Mutating a minibinder against thioredoxin

The target was thioredoxin from Paenibacillus pinisoli.

Target sequence: MGKHESLTGKEPDELPLQELAEKDLLQLNGADIARAAILFTTPMCGTCKVAERMLEIAEAAGIDYPLYKTNINFTPRLREEWRIGSVPCLIVLRNGELVRQEYAMRSVDHLYRLLKD

Starting binder sequence: MSLLEKLKEIVEKYEETGDEEELIELFMEFMLEQIEAAEEEEEEGLDFKGHFGEKDGKTVFKIIDADGEEIAEFSEEIVMLITKKYLEKYENQ

Predicted starting complex, target first:
Amino acid sequence: MGKHESLTGKEPDELPLQELAEKDLLQLNGADIARAAILFTTPMCGTCKVAERMLEIAEAAGIDYPLYKTNINFTPRLREEWRIGSVPCLIVLRNGELVRQEYAMRSVDHLYRLLKD
Amino acid sequence: MSLLEKLKEIVEKYEETGDEEELIELFMEFMLEQIEAAEEEEEEGLDFKGHFGEKDGKTVFKIIDADGEEIAEFSEEIVMLITKKYLEKYENQ
Repeated sequence: MGKHESLTGKEPDELPLQELAEKDLLQLNGADIARAAILFTTPMCGTCKVAERMLEIAEAAGIDYPLYKTNINFTPRLREEWRIGSVPCLIVLRNGELVRQEYAMRSVDHLYRLLKD
Repeated sequence: MSLLEKLKEIVEKYEETGDEEELIELFMEFMLEQIEAAEEEEEEGLDFKGHFGEKDGKTVFKIIDADGEEIAEFSEEIVMLITKKYLEKYENQ
């Protein structure tokens, strides 16, 4: 289906981040081979929308890291487990482990470099 | 009027009236404007973030501007209600 009809200003090949519920994220957290970056967001957060947009652009530019988003208001277990104190927050998982917890999403280039490893 | 100024007006009105239904409606319209501004890469007025705190033993959600000043503080219940209504209306999730 046409995923490019939604919002003003998007390039045709930029897609929204896949949203996952806490139960799905818990399965990623437990997988030995999991590689994922998850943006914790809430609609009441302007910088969250900016961060989400930056990640969408980075994905279209060729990041080969699985990218997801989740609403922190419905992830109380992970918020506590990972001690997420503010949003936006980018959680990076590798080999079933948290390897980065990033609050400063300064630019698309910054995110690209952060996720190339 | 910038998005930050609109946000402050929504918060001030809620502080004066306590009208939760009005807050939800105004904030949902505001969130659509945020999406459009972010897609157009208009960062002015989007420089506010969320921070969790505690008040009277309950979790609260604070909205913080670029200077670290608290613009708003909502109960977690209100944040969850706004988020749920937003998803039901605009995201079909």

The structures and effects described here were predicted by a structural model and, however plausible, have not been verified by experiment.

The first round changed the binder's Gln34 to Val and Glu39 to Ile, and the result was predicted to bind far more weakly than the starting design, our initial baseline. Both sat in the binder's second helix. Gln34 had hydrogen-bonded to the backbone of the target's Pro43 and Gly46, while Glu39 only grazed its Lys10 and Arg53. Neither replacement could hydrogen-bond through its side chain, but the model could no longer place the binder reliably, leaving the cause unclear.

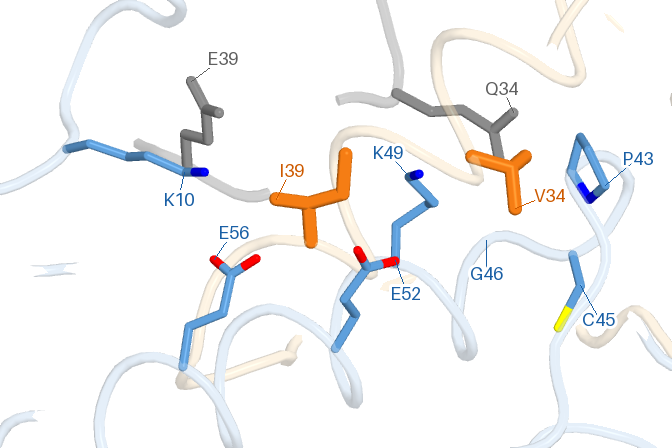
Gln34 to Val and Glu39 to Ile on the earlier pose near target Lys10, Pro43 and Gly46, with old side chains gray, new ones orange and target residues blue. Throughout, dashed lines are the polar contacts of just the one model drawn; a bond that most other predictions lack is treated as absent in the text.

Next came Glu43 to Ala, in a binder loop, and Ile82 to Ala, in the third helix. This was a much poorer predicted binder, again without a dependable pose. Glu43 had hardly touched the target's Val50 and Met54, whereas Ile82 had rested against its Met44. Shrinking a hydrophobic partner of that methionine seemed the likelier problem.

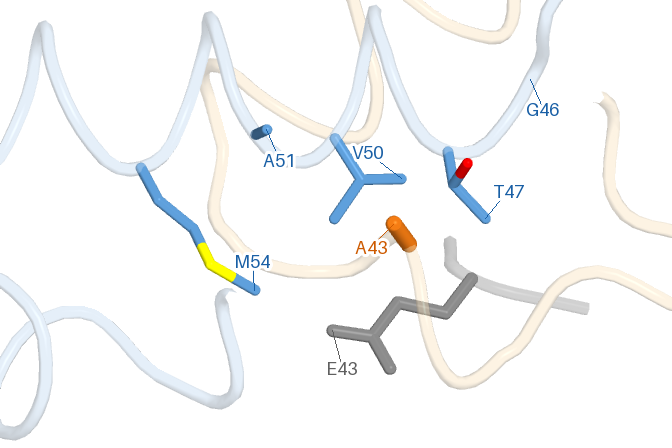
Glu43 to Ala, laid onto the earlier pose near target Val50 and Met54.

Round three, Phe27 to Tyr with Glu76 to Ala, was predicted to diminish binding sharply, and its placement was uncertain. Phe27, in the second helix, had also leaned on the target's Met44, and Glu76, in the third, had formed a salt bridge with its Arg79. Either a hydroxyl in greasy surroundings or the lost charge pair could have been responsible.

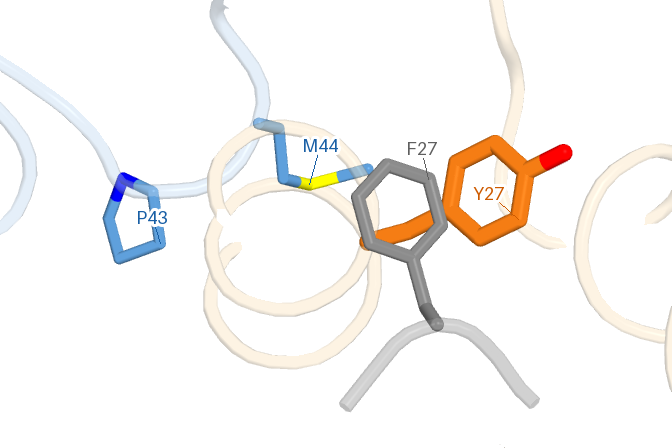
Phe27 to Tyr, laid onto the earlier pose beside target Pro43 and Met44.

In round four, Gln34 to Ile and Val79 to Ala gave a better predicted binder, which became the baseline. Ile34 traded the glutamine's backbone hydrogen bonds for packing against the target's Lys49. Ala79, in the third helix, still touched the target's Met44, and the binder's Met31 now reached it too, although binder Phe61 lost target Val87. The credit could not be divided, but the glutamine's bonds were evidently dispensable, so their loss alone was a poor explanation for round one.

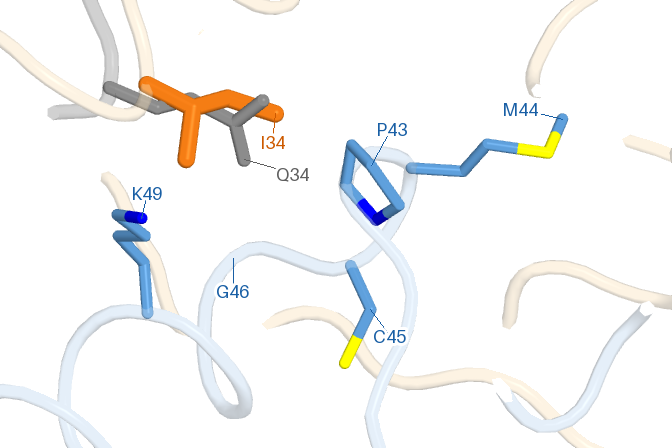
Gln34 to Ile, with target Pro43, Met44, Gly46 and Lys49.

With Phe48 to Gln and His51 to Ser, both in the binder's first strand, the design was predicted to bind much more weakly and had no reliable pose. Phe48 had lain against the target's Cys45 and Gly46, its backbone bonding to Gly46 and Thr47. His51 had bonded to the backbone of the target's Gly85 and touched Ser86. Smaller polar side chains may have failed to support this closely fitted strand.

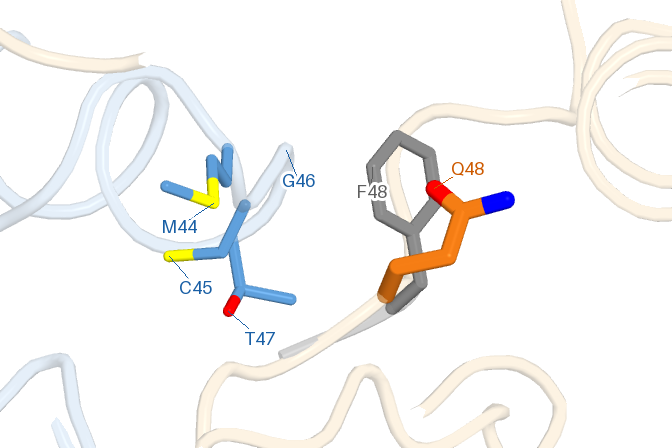
Phe48 to Gln, with target Met44, Cys45, Gly46 and Thr47.

Round six paired Ala38 to Phe with Met80 to Gln. It was predicted to boost binding, and both mutations were kept. From the second helix, Ala38 had reached only the target's Lys49, but the ring covered Val50 and Arg53 as well, plausibly because the long stems of lysine and arginine offer nonpolar surface. In the third helix, Met80 had touched the target's Asn73 and Phe74; Gln80 gave up Phe74 but bonded to the backbone of Asn73. Meanwhile, binder Ile34 gained target Met44, and binder Ile35 lost Lys49.

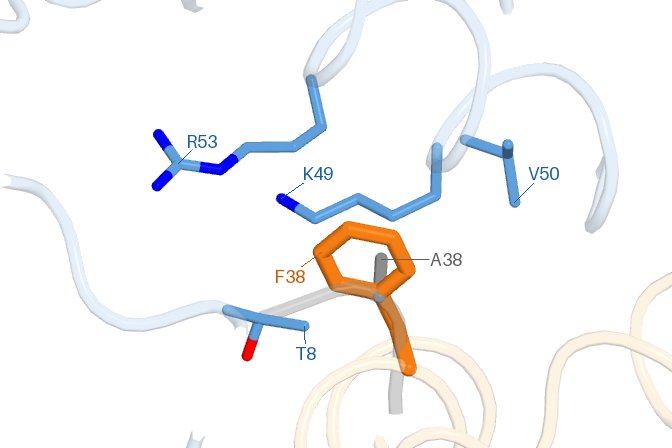
Ala38 to Phe, with target Thr8, Lys49, Val50 and Arg53.

Glu41 to Ile and Phe52 to Gln followed, making a far poorer predicted binder that the model could not place with confidence. Glu41, in a loop, had made no consistent contact. Phe52, in the first strand, had packed against the target's Ile72 and Arg79 and paired its backbone with Gly85. That made the loss of the ring the stronger suspect.

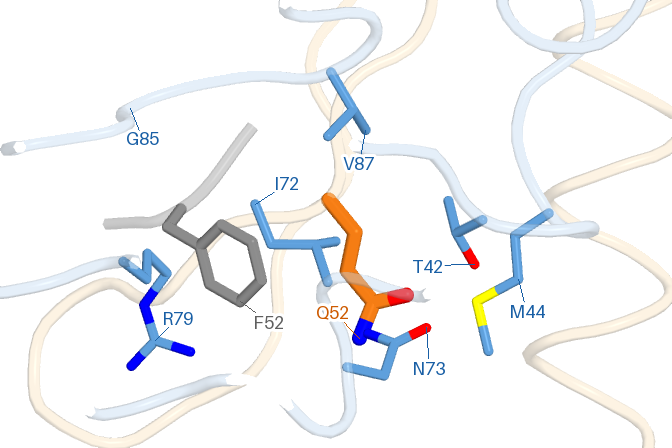
Phe52 to Gln, laid onto the earlier pose near target Ile72, Arg79 and Gly85.

Round eight brought Glu40 to Tyr and Gly50 to Lys. The pair was predicted to diminish binding greatly, and no trustworthy pose emerged. Glu40, in the second helix, had no stable partner on the target, but Gly50, in the first strand, had bonded backbone to backbone with the target's Val87. Glycine permits a very close approach, which a long lysine may have obstructed.

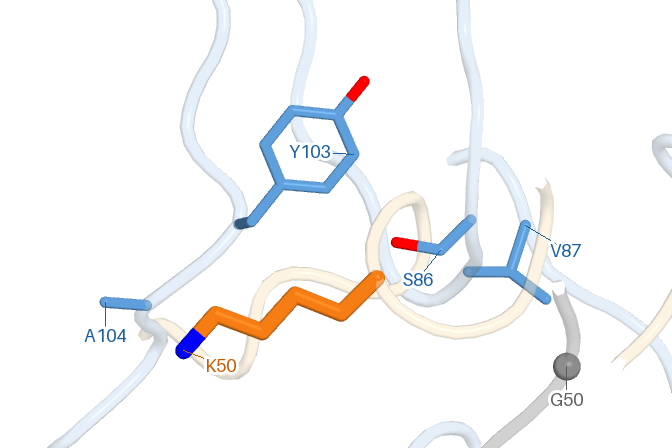
Gly50 to Lys, laid onto the earlier pose near target Ser86, Val87, Tyr103 and Ala104.

Round nine tried Glu41 to Ser and Ala79 to Phe, and the design was predicted to bind far more weakly, with its position unresolved. Glu41 had no lasting contact to lose. Ala79 had sat directly against the target's Met44, so a bulky ring there probably crowded the space that the methionine occupied.

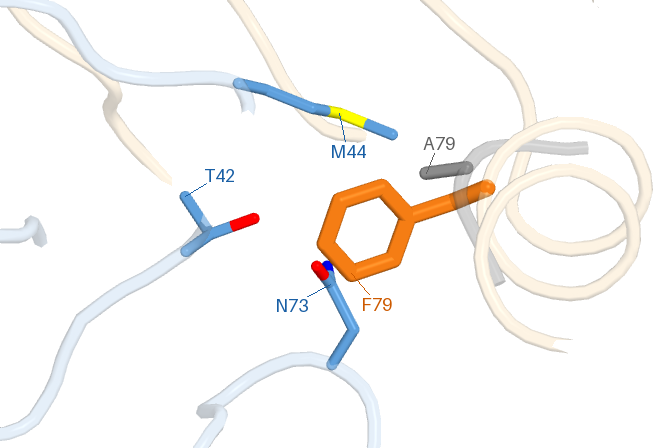
Ala79 to Phe, laid onto the earlier pose near target Thr42, Met44 and Asn73.

Two third-helix mutations, Gln80 to Ala and Ile82 to Met, then produced a much poorer predicted binder with no convincing pose. Alanine could not make the glutamine's bond to the target's Asn73, and a flexible methionine replaced the branched side chain against the target's Met44. As in round two, the shape of Ile82 may have mattered, but neither round changed it alone.

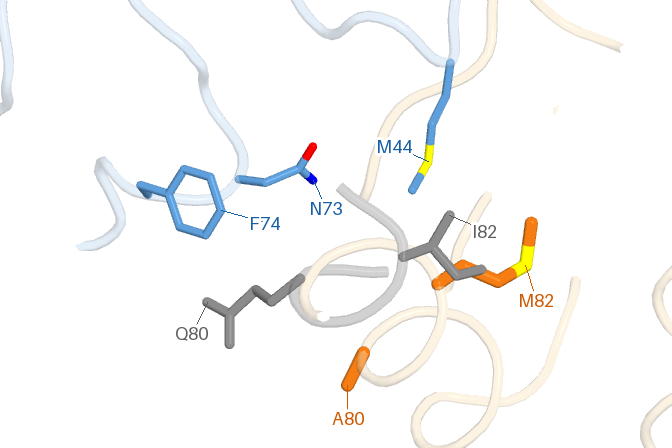
Gln80 to Ala and Ile82 to Met, laid onto the earlier pose near target Met44, Asn73 and Phe74.

In round eleven, Phe48 to Tyr and Ala79 to Asp were predicted to diminish binding severely, and the pose became unreliable. One added a hydroxyl to the ring that had covered the target's Cys45 and Gly46; the other put a charge where alanine had met its Met44. Burying polar groups without partners is costly, which could explain harm at either position.

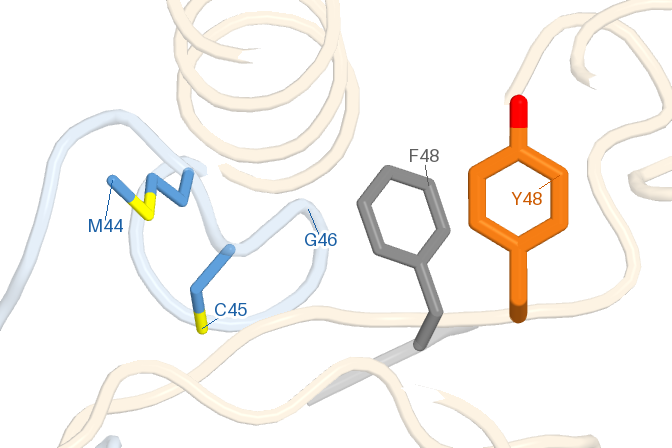
Phe48 to Tyr, laid onto the earlier pose near target Met44, Cys45 and Gly46.

Round twelve combined Phe52 to Gln with Leu87 to His. It was a far poorer predicted binder, also lacking a credible pose. Leu87, in the third helix, had only skimmed the target's Asn71 and Phe74. Gln52 had now accompanied a large setback with two different peripheral mutations, strengthening the inference that the target's Ile72 and Arg79 favored the ring.

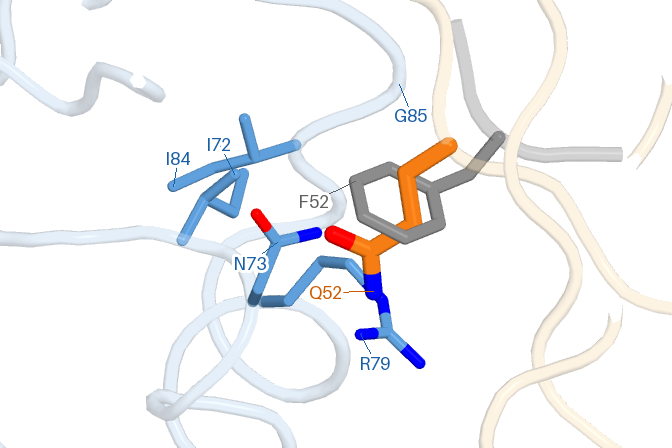
Phe52 to Gln, laid onto the earlier pose near target Ile72, Arg79, Ile84 and Gly85.

With Glu41 to Ser and Lys84 to Tyr, the design was predicted to bind more weakly. Position 41 had no regular contact before or after. In the third helix, Tyr84 settled against the target's Phe74, which the lysine had merely brushed, so the contacts did not explain the decline. Because Ser41 retained a pose here, Phe79 looked more responsible for round nine.

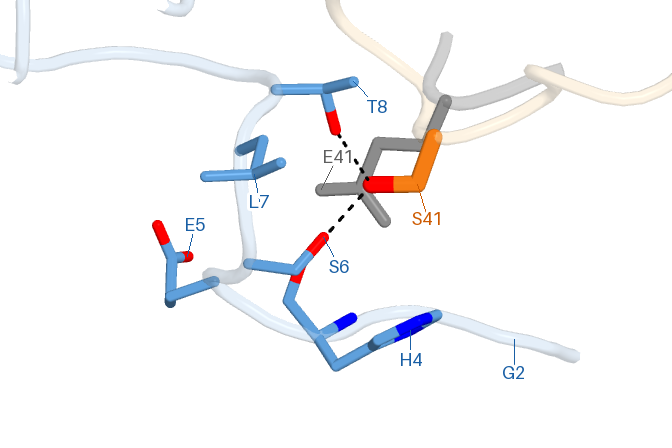
Glu41 to Ser, with target Ser6, Leu7 and Thr8.

Round fourteen, Glu43 to Tyr and Thr83 to Asn, was predicted to bind more tightly and became the baseline. Tyr43 made only glancing contacts, adding the target's Ser6, Leu7 and Thr8 to Val50. In the third helix, Thr83 had bonded to the target's Asn73 and touched Pro43 and Phe74. Asn83 bonded to Thr42, Asn71 and Asn73 while packing against Met44, Asn73 and Phe74. An amide both donates and accepts hydrogen bonds, so this network was the likelier, though unisolated, source of the gain. Elsewhere, the binder's own Phe74 gained target Met44, while its Leu46, Ala79 and Gln80 lost their packing against Val50, Met44 and Asn73, respectively.

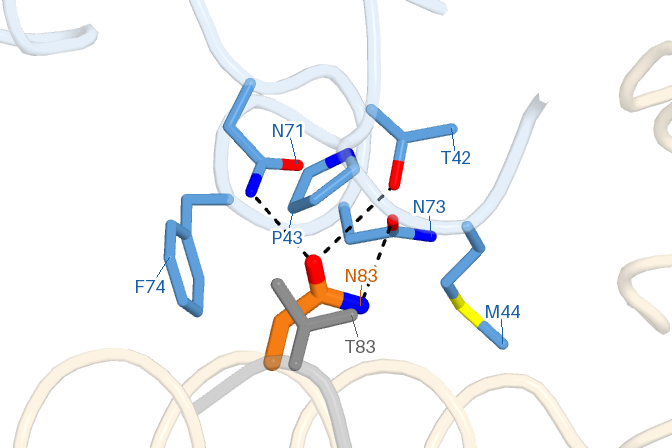
Thr83 to Asn, with target Thr42, Met44, Asn71, Asn73 and Phe74.

Phe52 to Thr and Glu76 to Leu came next and were predicted to diminish binding greatly. The binder adopted a different pose, in which neither new residue kept a steady contact. The ring and the carboxylate had both engaged the target's Arg79, so removing them together may have released that side of the interface.

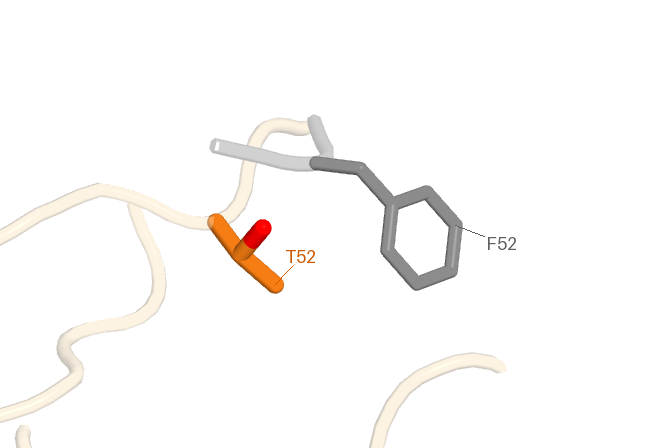
Phe52 to Thr, with the old binder laid onto the new pose and no target residue close enough to draw.

In round sixteen, Glu76 to Asp and Asn83 to Met made a much poorer predicted binder, whose placement was uncertain. Aspartate kept the charge but had less reach toward the target's Arg79. Methionine could not reproduce the amide's bonds to the target's Thr42, Asn71 and Asn73. Either could account for the loss.

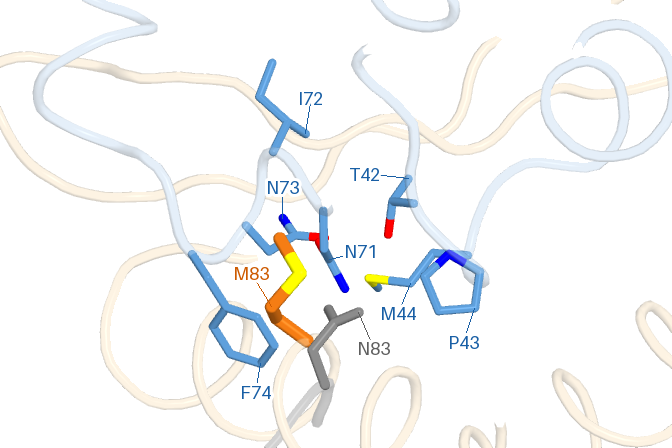
Asn83 to Met, laid onto the earlier pose near target Thr42, Asn71 and Asn73.

Round seventeen made two loop mutations, Glu41 to Gly and Asp47 to Ala. Predicted binding was essentially unchanged, and the baseline stood. Glu41 had by then acquired a hydrogen bond to the target's Thr8, which glycine lost, while position 47 only grazed the target's Thr47 either way. That bond apparently contributed little.

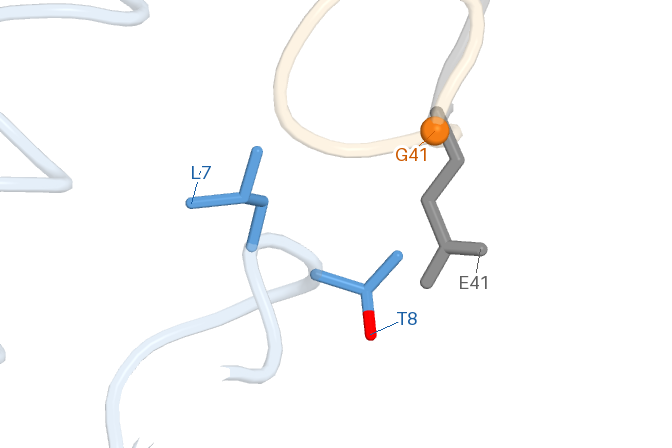
Glu41 to Gly, with target Leu7 and Thr8.

The best design was therefore the one from round fourteen, a far better predicted binder than the start, with a confidently modelled interface. It carried Gln34 to Ile, Ala38 to Phe, Glu43 to Tyr, Val79 to Ala, Met80 to Gln and Thr83 to Asn.

Final binder sequence: MSLLEKLKEIVEKYEETGDEEELIELFMEFMLEIIEAFEEEEYEGLDFKGHFGEKDGKTVFKIIDADGEEIAEFSEEIAQLINKKYLEKYENQ

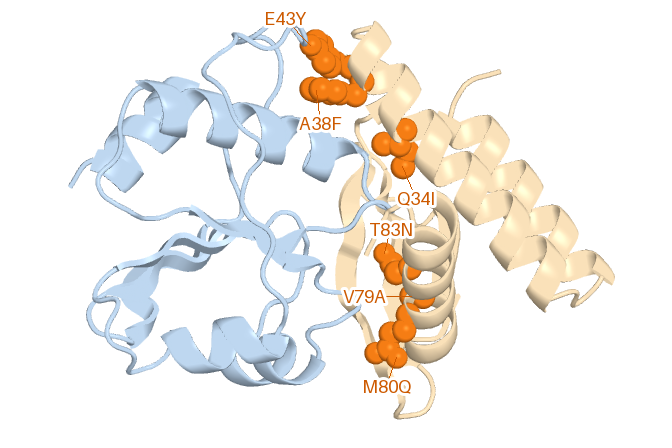
The whole final complex, with the target pale blue, the binder pale orange and side chains that differ from the start as orange spheres.

Since every round paired two mutations, the preferences at single positions remained inferences. The predictions favored a hydrophobic cradle for the target's Pro43 and Met44, built from the binder's Phe27, Met31, Ile34, Phe61, Phe74 and Tyr86, with a small nonpolar residue at 79 and Ile82 retained. They favored a strand bonding to the target's backbone at Gly46, Thr47, Gly85 and Val87, with phenylalanines at binder positions 48 and 52 and glycine at 50. Around this core, they favored a ring at 38 over the target's Lys49, Val50 and Arg53, a glutamate at 76 for its Arg79, and an amide at 83 for its Thr42, Asn71 and Asn73.

What the predictions argued against was bulk or charge at binder position 79, a long side chain at 50, polar replacements for the interface phenylalanines, and giving up the polar partnerships at 76 and 83.